# Substitutions in a minibinder against the exodeoxyribonuclease 7 small subunit

Target, the exodeoxyribonuclease 7 small subunit from a Marinimicrobia bacterium: MTKEKSFKFESAMEELEKIVAQLEEENSSLEKSLELYEKGVKIAEKLRKHLDDAEQRIEVLKKSKNSSSDVEDPVD

Starting minibinder, 87 residues: SRTDREMAEVRRLARAVLRESRDPDTNAFARAALERVPELAEIRRRSRAGRIGRRILILLIRMELLVLRKLLRQARREARRRRAAGQ

Backbone model:
Amino acid sequence: MTKEKSFKFESAMEELEKIVAQLEEENSSLEKSLELYEKGVKIAEKLRKHLDDAEQRIEVLKKSKNSSSDVEDPVD
Amino acid sequence: SRTDREMAEVRRLARAVLRESRDPDTNAFARAALERVPELAEIRRRSRAGRIGRRILILLIRMELLVLRKLLRQARREARRRRAAGQ
Repeated sequence: MTKEKSFKFESAMEELEKIVAQLEEENSSLEKSLELYEKGVKIAEKLRKHLDDAEQRIEVLKKSKNSSSDVEDPVD
Repeated sequence: SRTDREMAEVRRLARAVLRESRDPDTNAFARAALERVPELAEIRRRSRAGRIGRRILILLIRMELLVLRKLLRQARREARRRRAAGQ
């Protein structure tokens, strides 16, 4: 009902950014850093898949002769 | 810009790895990361999906370089302790 896909995507991006910030901390242990890395890779793969899915849907819309140049400005 | 800052971070981390490592595979990764920076800059900037995809790739590269650097620093710490104990 709400913007679940947009919300999940933004939250995943924020989580990935937090993981990078935690990895930049000098005092994090190697074990913790490997856990963060594995988590970050999984989040990044999900984000890339969602982008690919969104781009495929845009391509379908282009075939229906709509919005071929609307990608230039914000999707918001 | 944030993207310029993040690419500068990739360059800085990769150069730090190259200074600290003598391992050929680690060095090859760090050099590959440096070579990827211009390619990432050429990704279509006007597309929101392209900018977001580029950011995800930059964050991935940063994560790997950060972990490699921590591994290298741990290995150097252990080597120093072994020398001190072996005296």

The site was a largely helical, hydrophobic strip running from target F9 and L51, through M13, L16, V20 and A44, to L23, L30 and Y37. Target glutamates E17, E24 and E26 lined one edge, and binder helix 3 lay along the strip.

All structures here, and all gains, losses and ties, were computed rather than measured. Each design was made from, and compared with, the best binder so far, called the reference.

## The middle of helix 3 and the acidic edge

Design 1 carried S47W/R62N. Binder S47 had no stable contact, while R62 formed a salt bridge with target E24. Computed binding went down. W47 lay against target R48, but N62 found no partner. Losing the bridge may have mattered, although binder R2 formed its own with target E24.

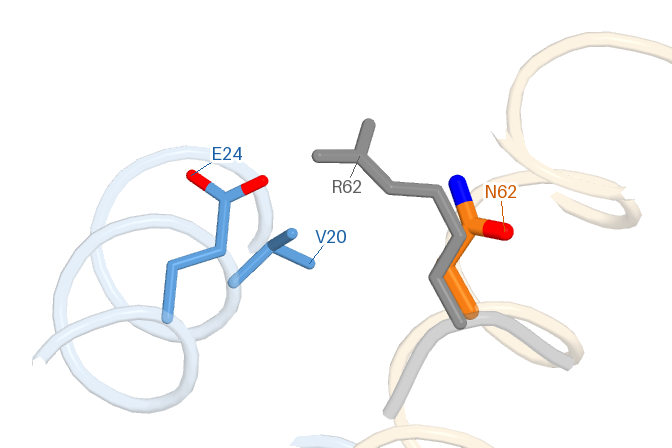
R62N beside target V20 and E24, with the old side chain gray, the new one orange and target residues blue. Only one of the repeated predictions is pictured each time, with dashes for its possible hydrogen bonds; the description keeps to bonds found in a majority of the models.

Design 2 combined I56Q/L59F/L71A/R73H. Binder I56 had touched target M13, A44, L47 and R48; L59, target L16 and V20; and L71, target L30. R73 had paired with target E26. Computed binding fell sharply, and no reliable binding mode emerged. Putting polar glutamine on a hydrophobic patch was one plausible cause.

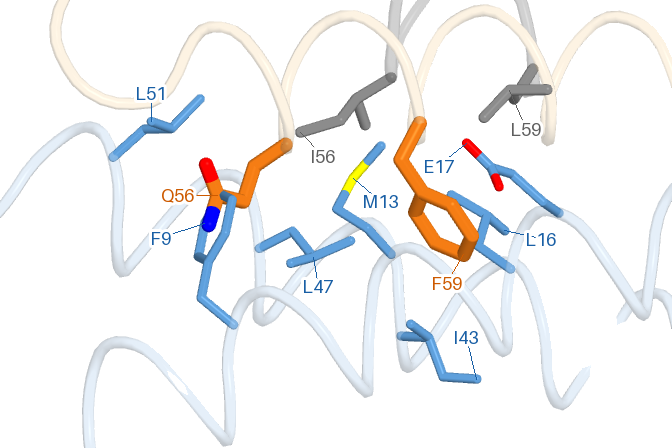
I56Q/L59F overlaid on the earlier design's pose, near target M13, L16, L47 and L51.

Design 3 introduced G53Y/L57N/L59M/L60K. Binder G53 and L57 had grazed target L51 and R48, respectively, while L59 met target L16 and V20, and L60 met target V41 and A44. Computed binding held level. Y53 hydrogen-bonded to target D52 and M59 also reached target M13 and E17, but K60 left target V41 and sat near the like-charged target R48. Gains and costs may have cancelled.

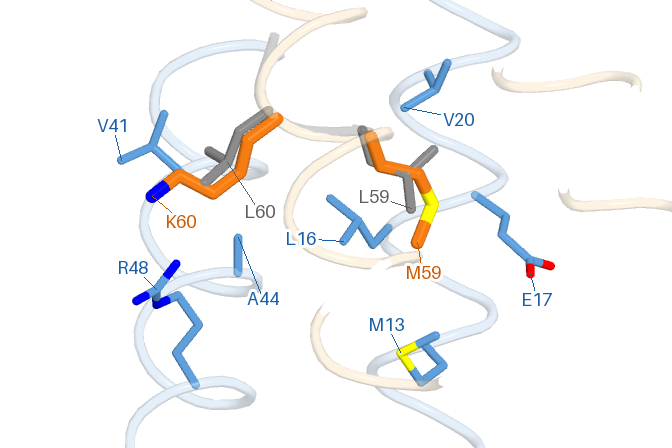
L59M/L60K with target M13, L16, V20, A44 and R48.

In design 4, the substitutions were R55K/I56M/M63L/L71I. Binder R55 had bridged to target E17, I56 sat by target M13 and L47, and L71 met target L30. M63 had spanned target L16, V20, L23, Y37 and G40. Computed binding declined, and the binder's placement became uncertain. Since each substitution preserved charge or hydrophobicity, side-chain shape probably mattered somewhere in this set.

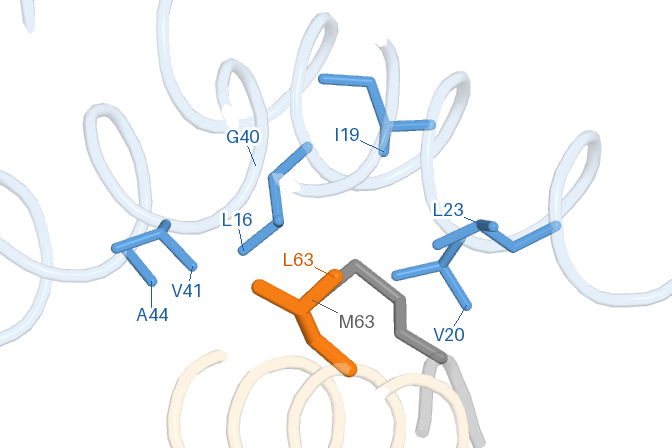
M63L among target L16, V20, L23 and G40.

## Around the target loop and Y37

Design 5 tested K70H/L71M. Binder K70 had hydrogen-bonded to target S28, S33 and the backbone of L23 and E25, while L71 rested on target L30. There was little change in computed binding. H70 kept the bond to target S33 and leaned on target S29 and L30, perhaps offsetting the lost bonds. M71 only brushed target L30.

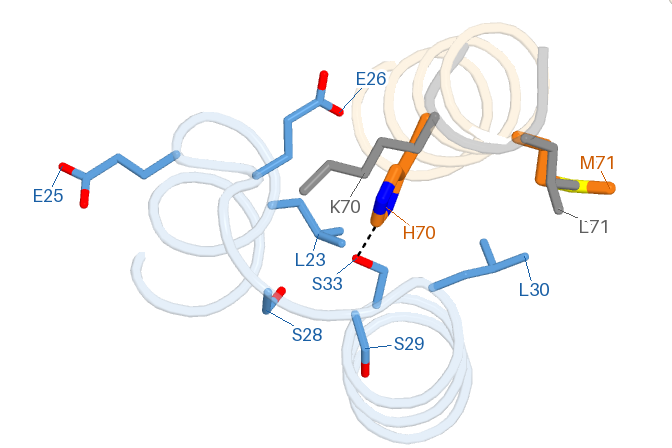
K70H/L71M beside target S28, S29, L30 and S33.

Design 6 carried R46G/R48Y/R62Y/L66R. Binder R46 and R48 had no lasting contacts, R62 paired with target E24, and L66 touched target L23 and E24. Computed binding stayed about the same. Y62 met target V20 and hydrogen-bonded to target E24, while R66 bonded to the target backbone and bridged to target E26. Binder K70 lost its bond to target L23. The edge seemed to accept alternative polar arrangements.

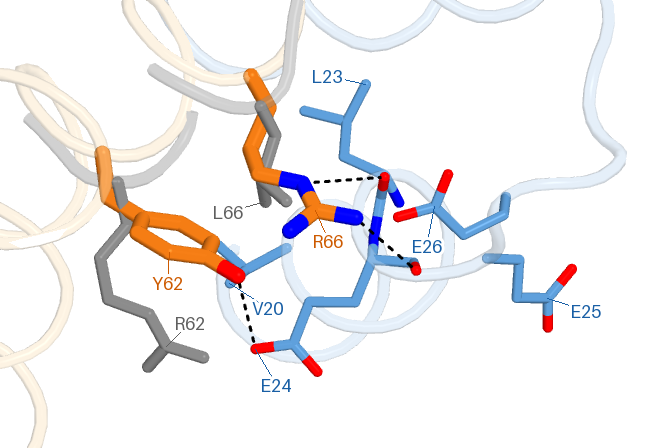
R62Y/L66R with target V20, L23, E24 and E26.

Design 7 introduced V67A/L71M, where binder V67 had rested on target Y37 and L71 on target L30. Computed binding went up substantially, and this design replaced the starting binder as the reference. M71 reached both target L30 and L34, while A67 hardly met target Y37. From binder helix 2, F29 now touched target L34 and Y37, and R36 hydrogen-bonded to that tyrosine. Binder E9 also no longer sat near the like-charged target E24. The broader interface probably helped, but neither substitution was isolated, and M71 had brought no gain alongside H70.

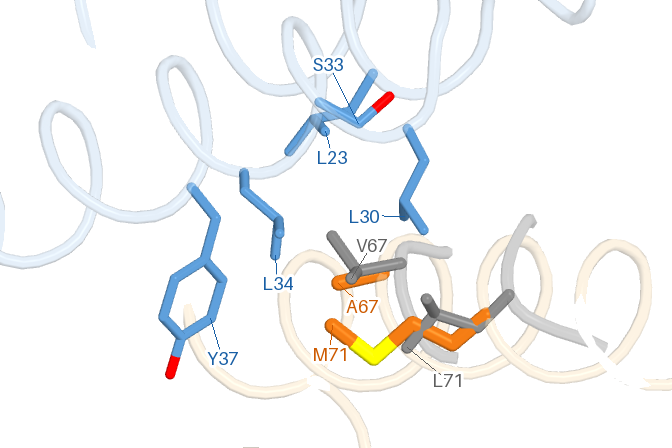
V67A/L71M beside target L30, L34 and Y37.

## Helix 2 and the hydrophobic strip

Design 8 added F29W/R48L/A49K/E64Y. Binder F29 had touched target L34 and Y37, and binder R48 and A49 had met target E55 and L51, respectively. E64 had hydrogen-bonded to target Y37. Computed binding dropped steeply. W29 kept both partners, but L48 and Y64 had no stable contact, and K49 only skimmed target E55. Binder R36 and M63 also lost target Y37, suggesting that disruption around this ring was costly.

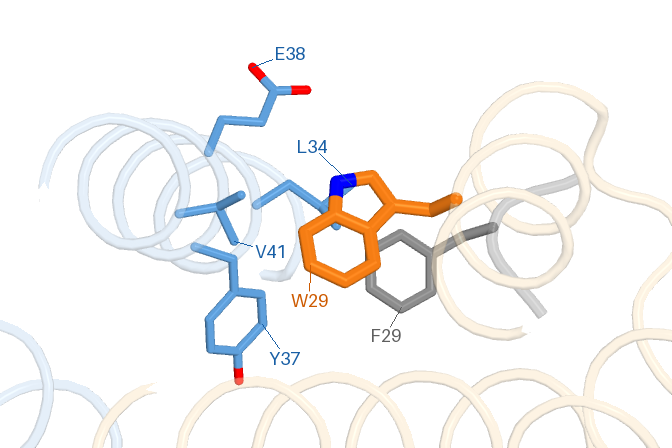
F29W near target L34, Y37, E38 and V41.

Design 9 made the substitutions M7F/R44K at two positions without persistent target contacts. Computed binding was essentially unchanged. Neither new side chain engaged the target, which likely explained the tie.

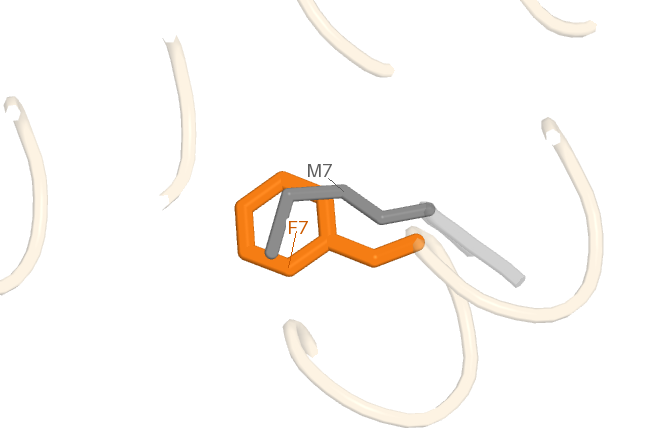
M7F, with no target residue near enough to draw.

In design 10, L59W/M71F replaced the leucine on target L16 and V20 and the methionine on target L30 and L34. A large decrease in computed binding followed, with no dependable pose. One or both rigid rings may have fitted poorly where more flexible chains had sat.

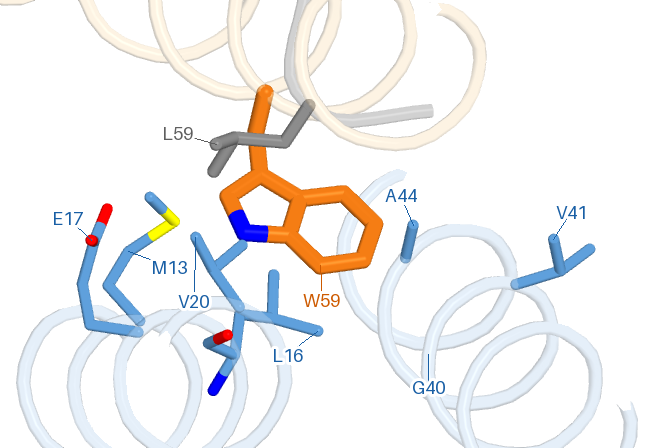
L59W with target M13, L16, E17 and V20.

Design 11 combined I43G/L59F/K70I/M71R. Binder I43 had touched target R48; L59, target L16 and V20; and M71, target L30 and L34. K70 had hydrogen-bonded to the target loop. Computed binding went far down, leaving the complex poorly defined. Isoleucine's side chain could not supply lysine's bonds, and arginine brought charge to a leucine patch; either could have contributed.

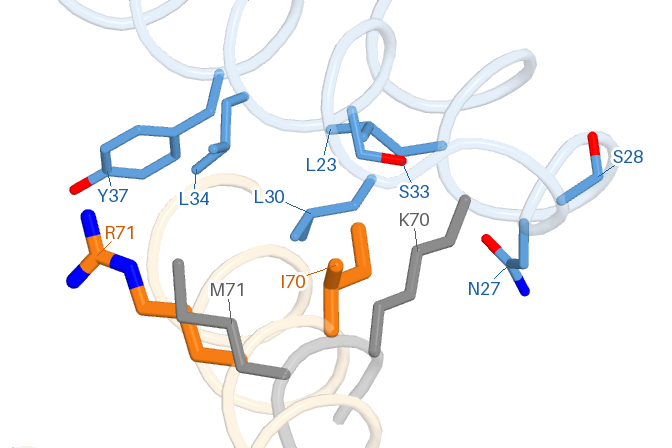
K70I/M71R near target L23, S28, L30, S33 and L34.

Design 12 carried I43V/I52N/L60I/E64K. Binder I43 had met target R48; I52, target F9 and L51; L60, target V41 and A44; and E64, target Y37. The loss in computed binding was large, and the binder could not be placed reliably. Added polarity at binder position 52 and charge reversal at 64 were both possible causes.

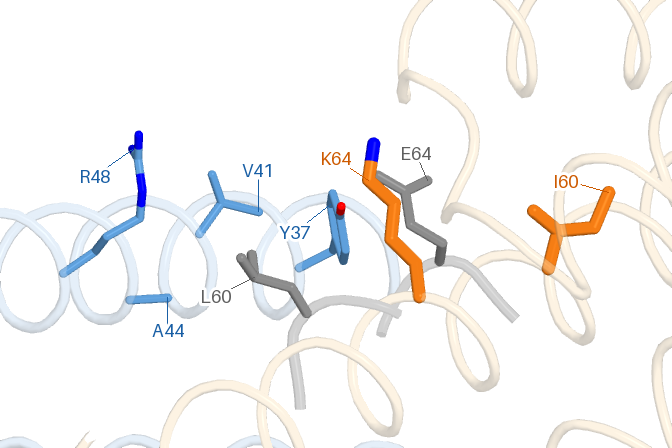
L60I/E64K beside target Y37, V41, A44 and R48.

Design 13 tested I52S/R55Q/I56S/M71L. The two isoleucines had covered the patch around target F9, M13, L47 and L51. Binder R55 had paired with target E17, and M71 had touched target L30 and L34. Computed binding fell heavily, with no trustworthy pose. The serines were probably too small and polar for the patch, though the salt-bridging charge was removed as well.

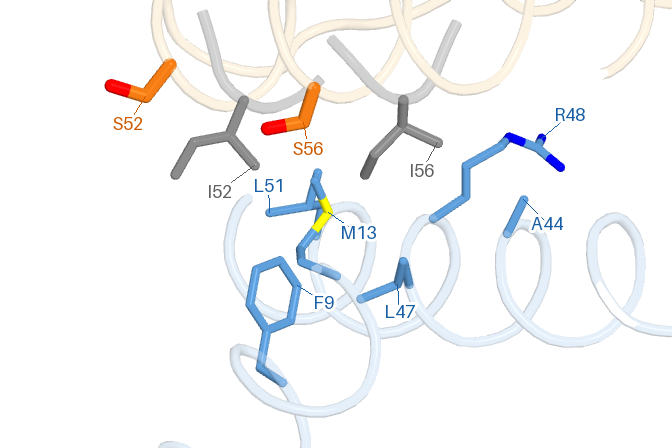
I52S/I56S superimposed on the earlier design's pose, with target F9, M13, L47 and L51.

## Both ends of the strip and its centre

Design 14 introduced F29R/L59Y/K70R/Q74N. Binder F29 had lain on target L34 and Y37, and L59 on target L16 and V20. K70 had bonded to the target loop, and Q74 had grazed target L30. Computed binding barely moved. R29 bridged to target E38, R70 bonded to the backbone of target L23 and E26, and N74 settled on target L30. Y59 kept leucine's partners and hydrogen-bonded to target E17, so a ring could fit there. New polar contacts may have balanced those lost.

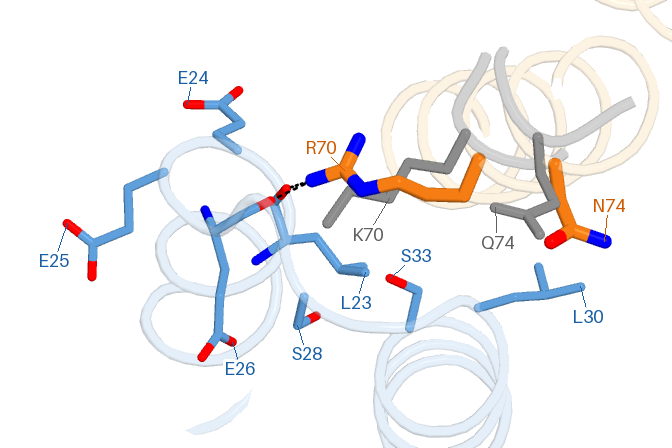
K70R/Q74N with target L23, E26, L30 and S33.

Design 15 carried M7F/P38R/L60A/A67V. Binder M7 and P38 had no regular partners, L60 rested on target V41 and A44, and A67 scarcely reached target Y37. Computed binding went up, making this the reference. The restored V67 sat against target Y37, A60 only brushed target R48, and F7 and R38 made no stable contact. Better packing on the tyrosine may have helped, but the contacts did not fully explain the gain. Alanine at binder position 67 was evidently dispensable here.

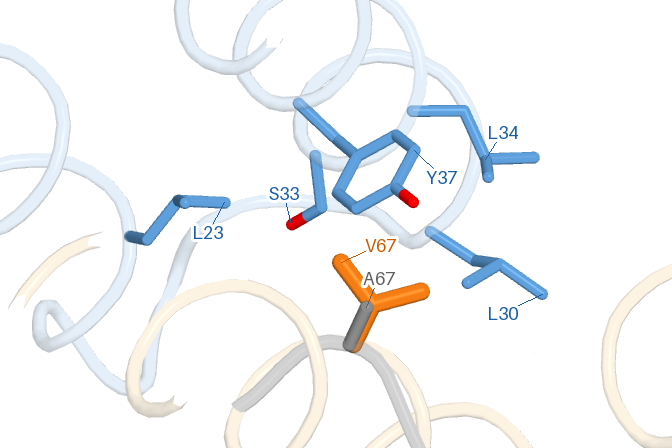
A67V beside target L23, L34 and Y37.

In design 16, the substitutions were M63V/E64M/V67E/K70R. Binder M63 had spanned target L16, V20, L23, Y37, G40 and V41. E64 and V67 had both met target Y37, and K70 had bonded to the target loop. Computed binding plunged, and the pose was unresolved. Since R70 had been tolerated in design 14, the shortened residue 63 or the altered chemistry around target Y37 seemed likelier causes.

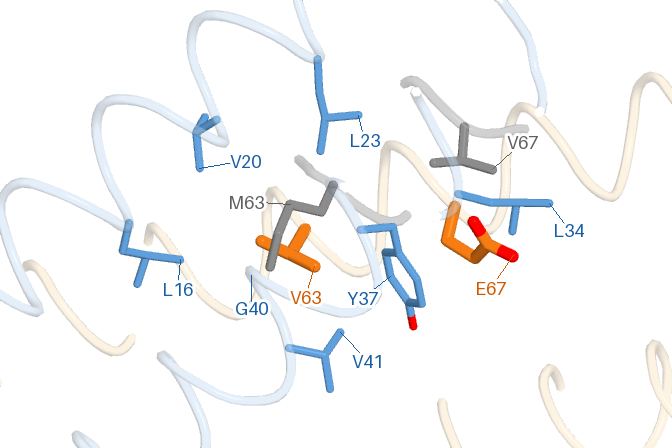
M63V/V67E among target L16, V20, L23 and Y37.

Design 17 combined I43A/R48P/G53R/M71Q. Binder I43, R48 and G53 had lightly touched target R48, E55 and L51, respectively, while M71 covered target L30 and L34. Computed binding went down. R53 gained salt bridges to target D52 and E55, but A43 and P48 had no stable contacts, Q71 lost target L34, and binder E9 again approached target E24. These costs apparently outweighed the bridges.

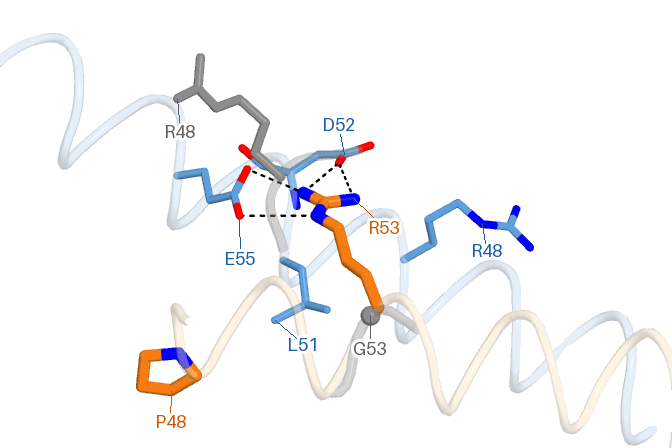
R48P/G53R near target R48, L51, D52 and E55.

Design 18 tested R36D/I56P. Binder R36 had hydrogen-bonded to target Y37, and I56 had touched target M13, A44, L47 and L51. Computed binding decreased greatly. D36 lost the bond, P56 retained only target M13 and L47, and binder I52 left target F9. Proline may have distorted helix 3, although its effect was not separated from that of R36D.

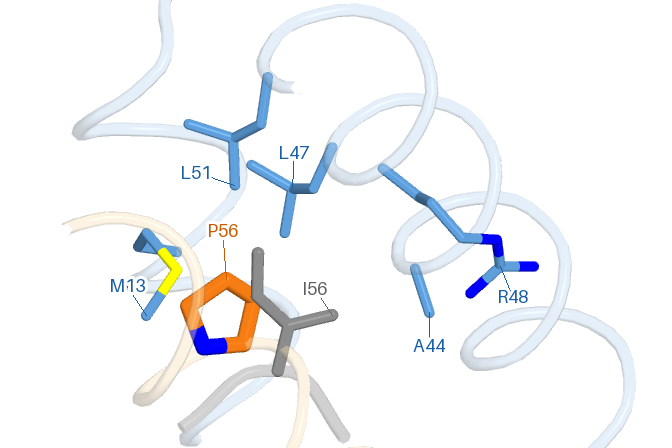
I56P with target M13, A44, L47 and L51.

## The whole interface

Design 15 was the best overall, with computed binding far above the start. Its net substitutions were M7F/P38R/L60A/L71M.

Final sequence: SRTDREFAEVRRLARAVLRESRDPDTNAFARAALERVRELAEIRRRSRAGRIGRRILILAIRMELLVLRKMLRQARREARRRRAAGQ

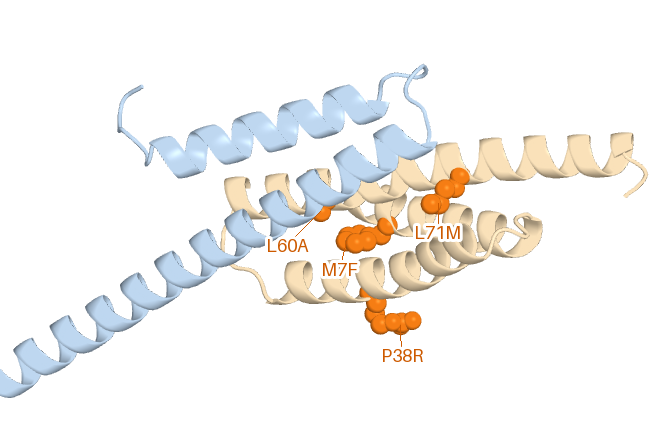
The final complex, with the target pale blue, the binder pale orange and side chains differing from the start as orange spheres.

The predictions favored an aliphatic face on binder helix 3: I52 and I56 at the target F9/M13/L51 end, L59 and M63 over target L16 and V20, and M71 across target L30 and L34. They also favored surrounding target Y37 with packing from binder F29 and V67 and hydrogen bonds from R36 and E64. Binder R55, R62 and R73 complemented the acidic edge, and a hydrogen-bond donor at 70 suited the target loop. In some combinations, binder position 59 accepted methionine or tyrosine, 62 tyrosine, 70 histidine or arginine, and 60 or 67 alanine.

The predictions disfavored designs with polar residues at binder positions 52 or 56, proline at 56, branched replacements for M63, glutamine or arginine at 71, or fewer partners for target Y37. Because the substitutions came in groups, each of these preferences remained an inference.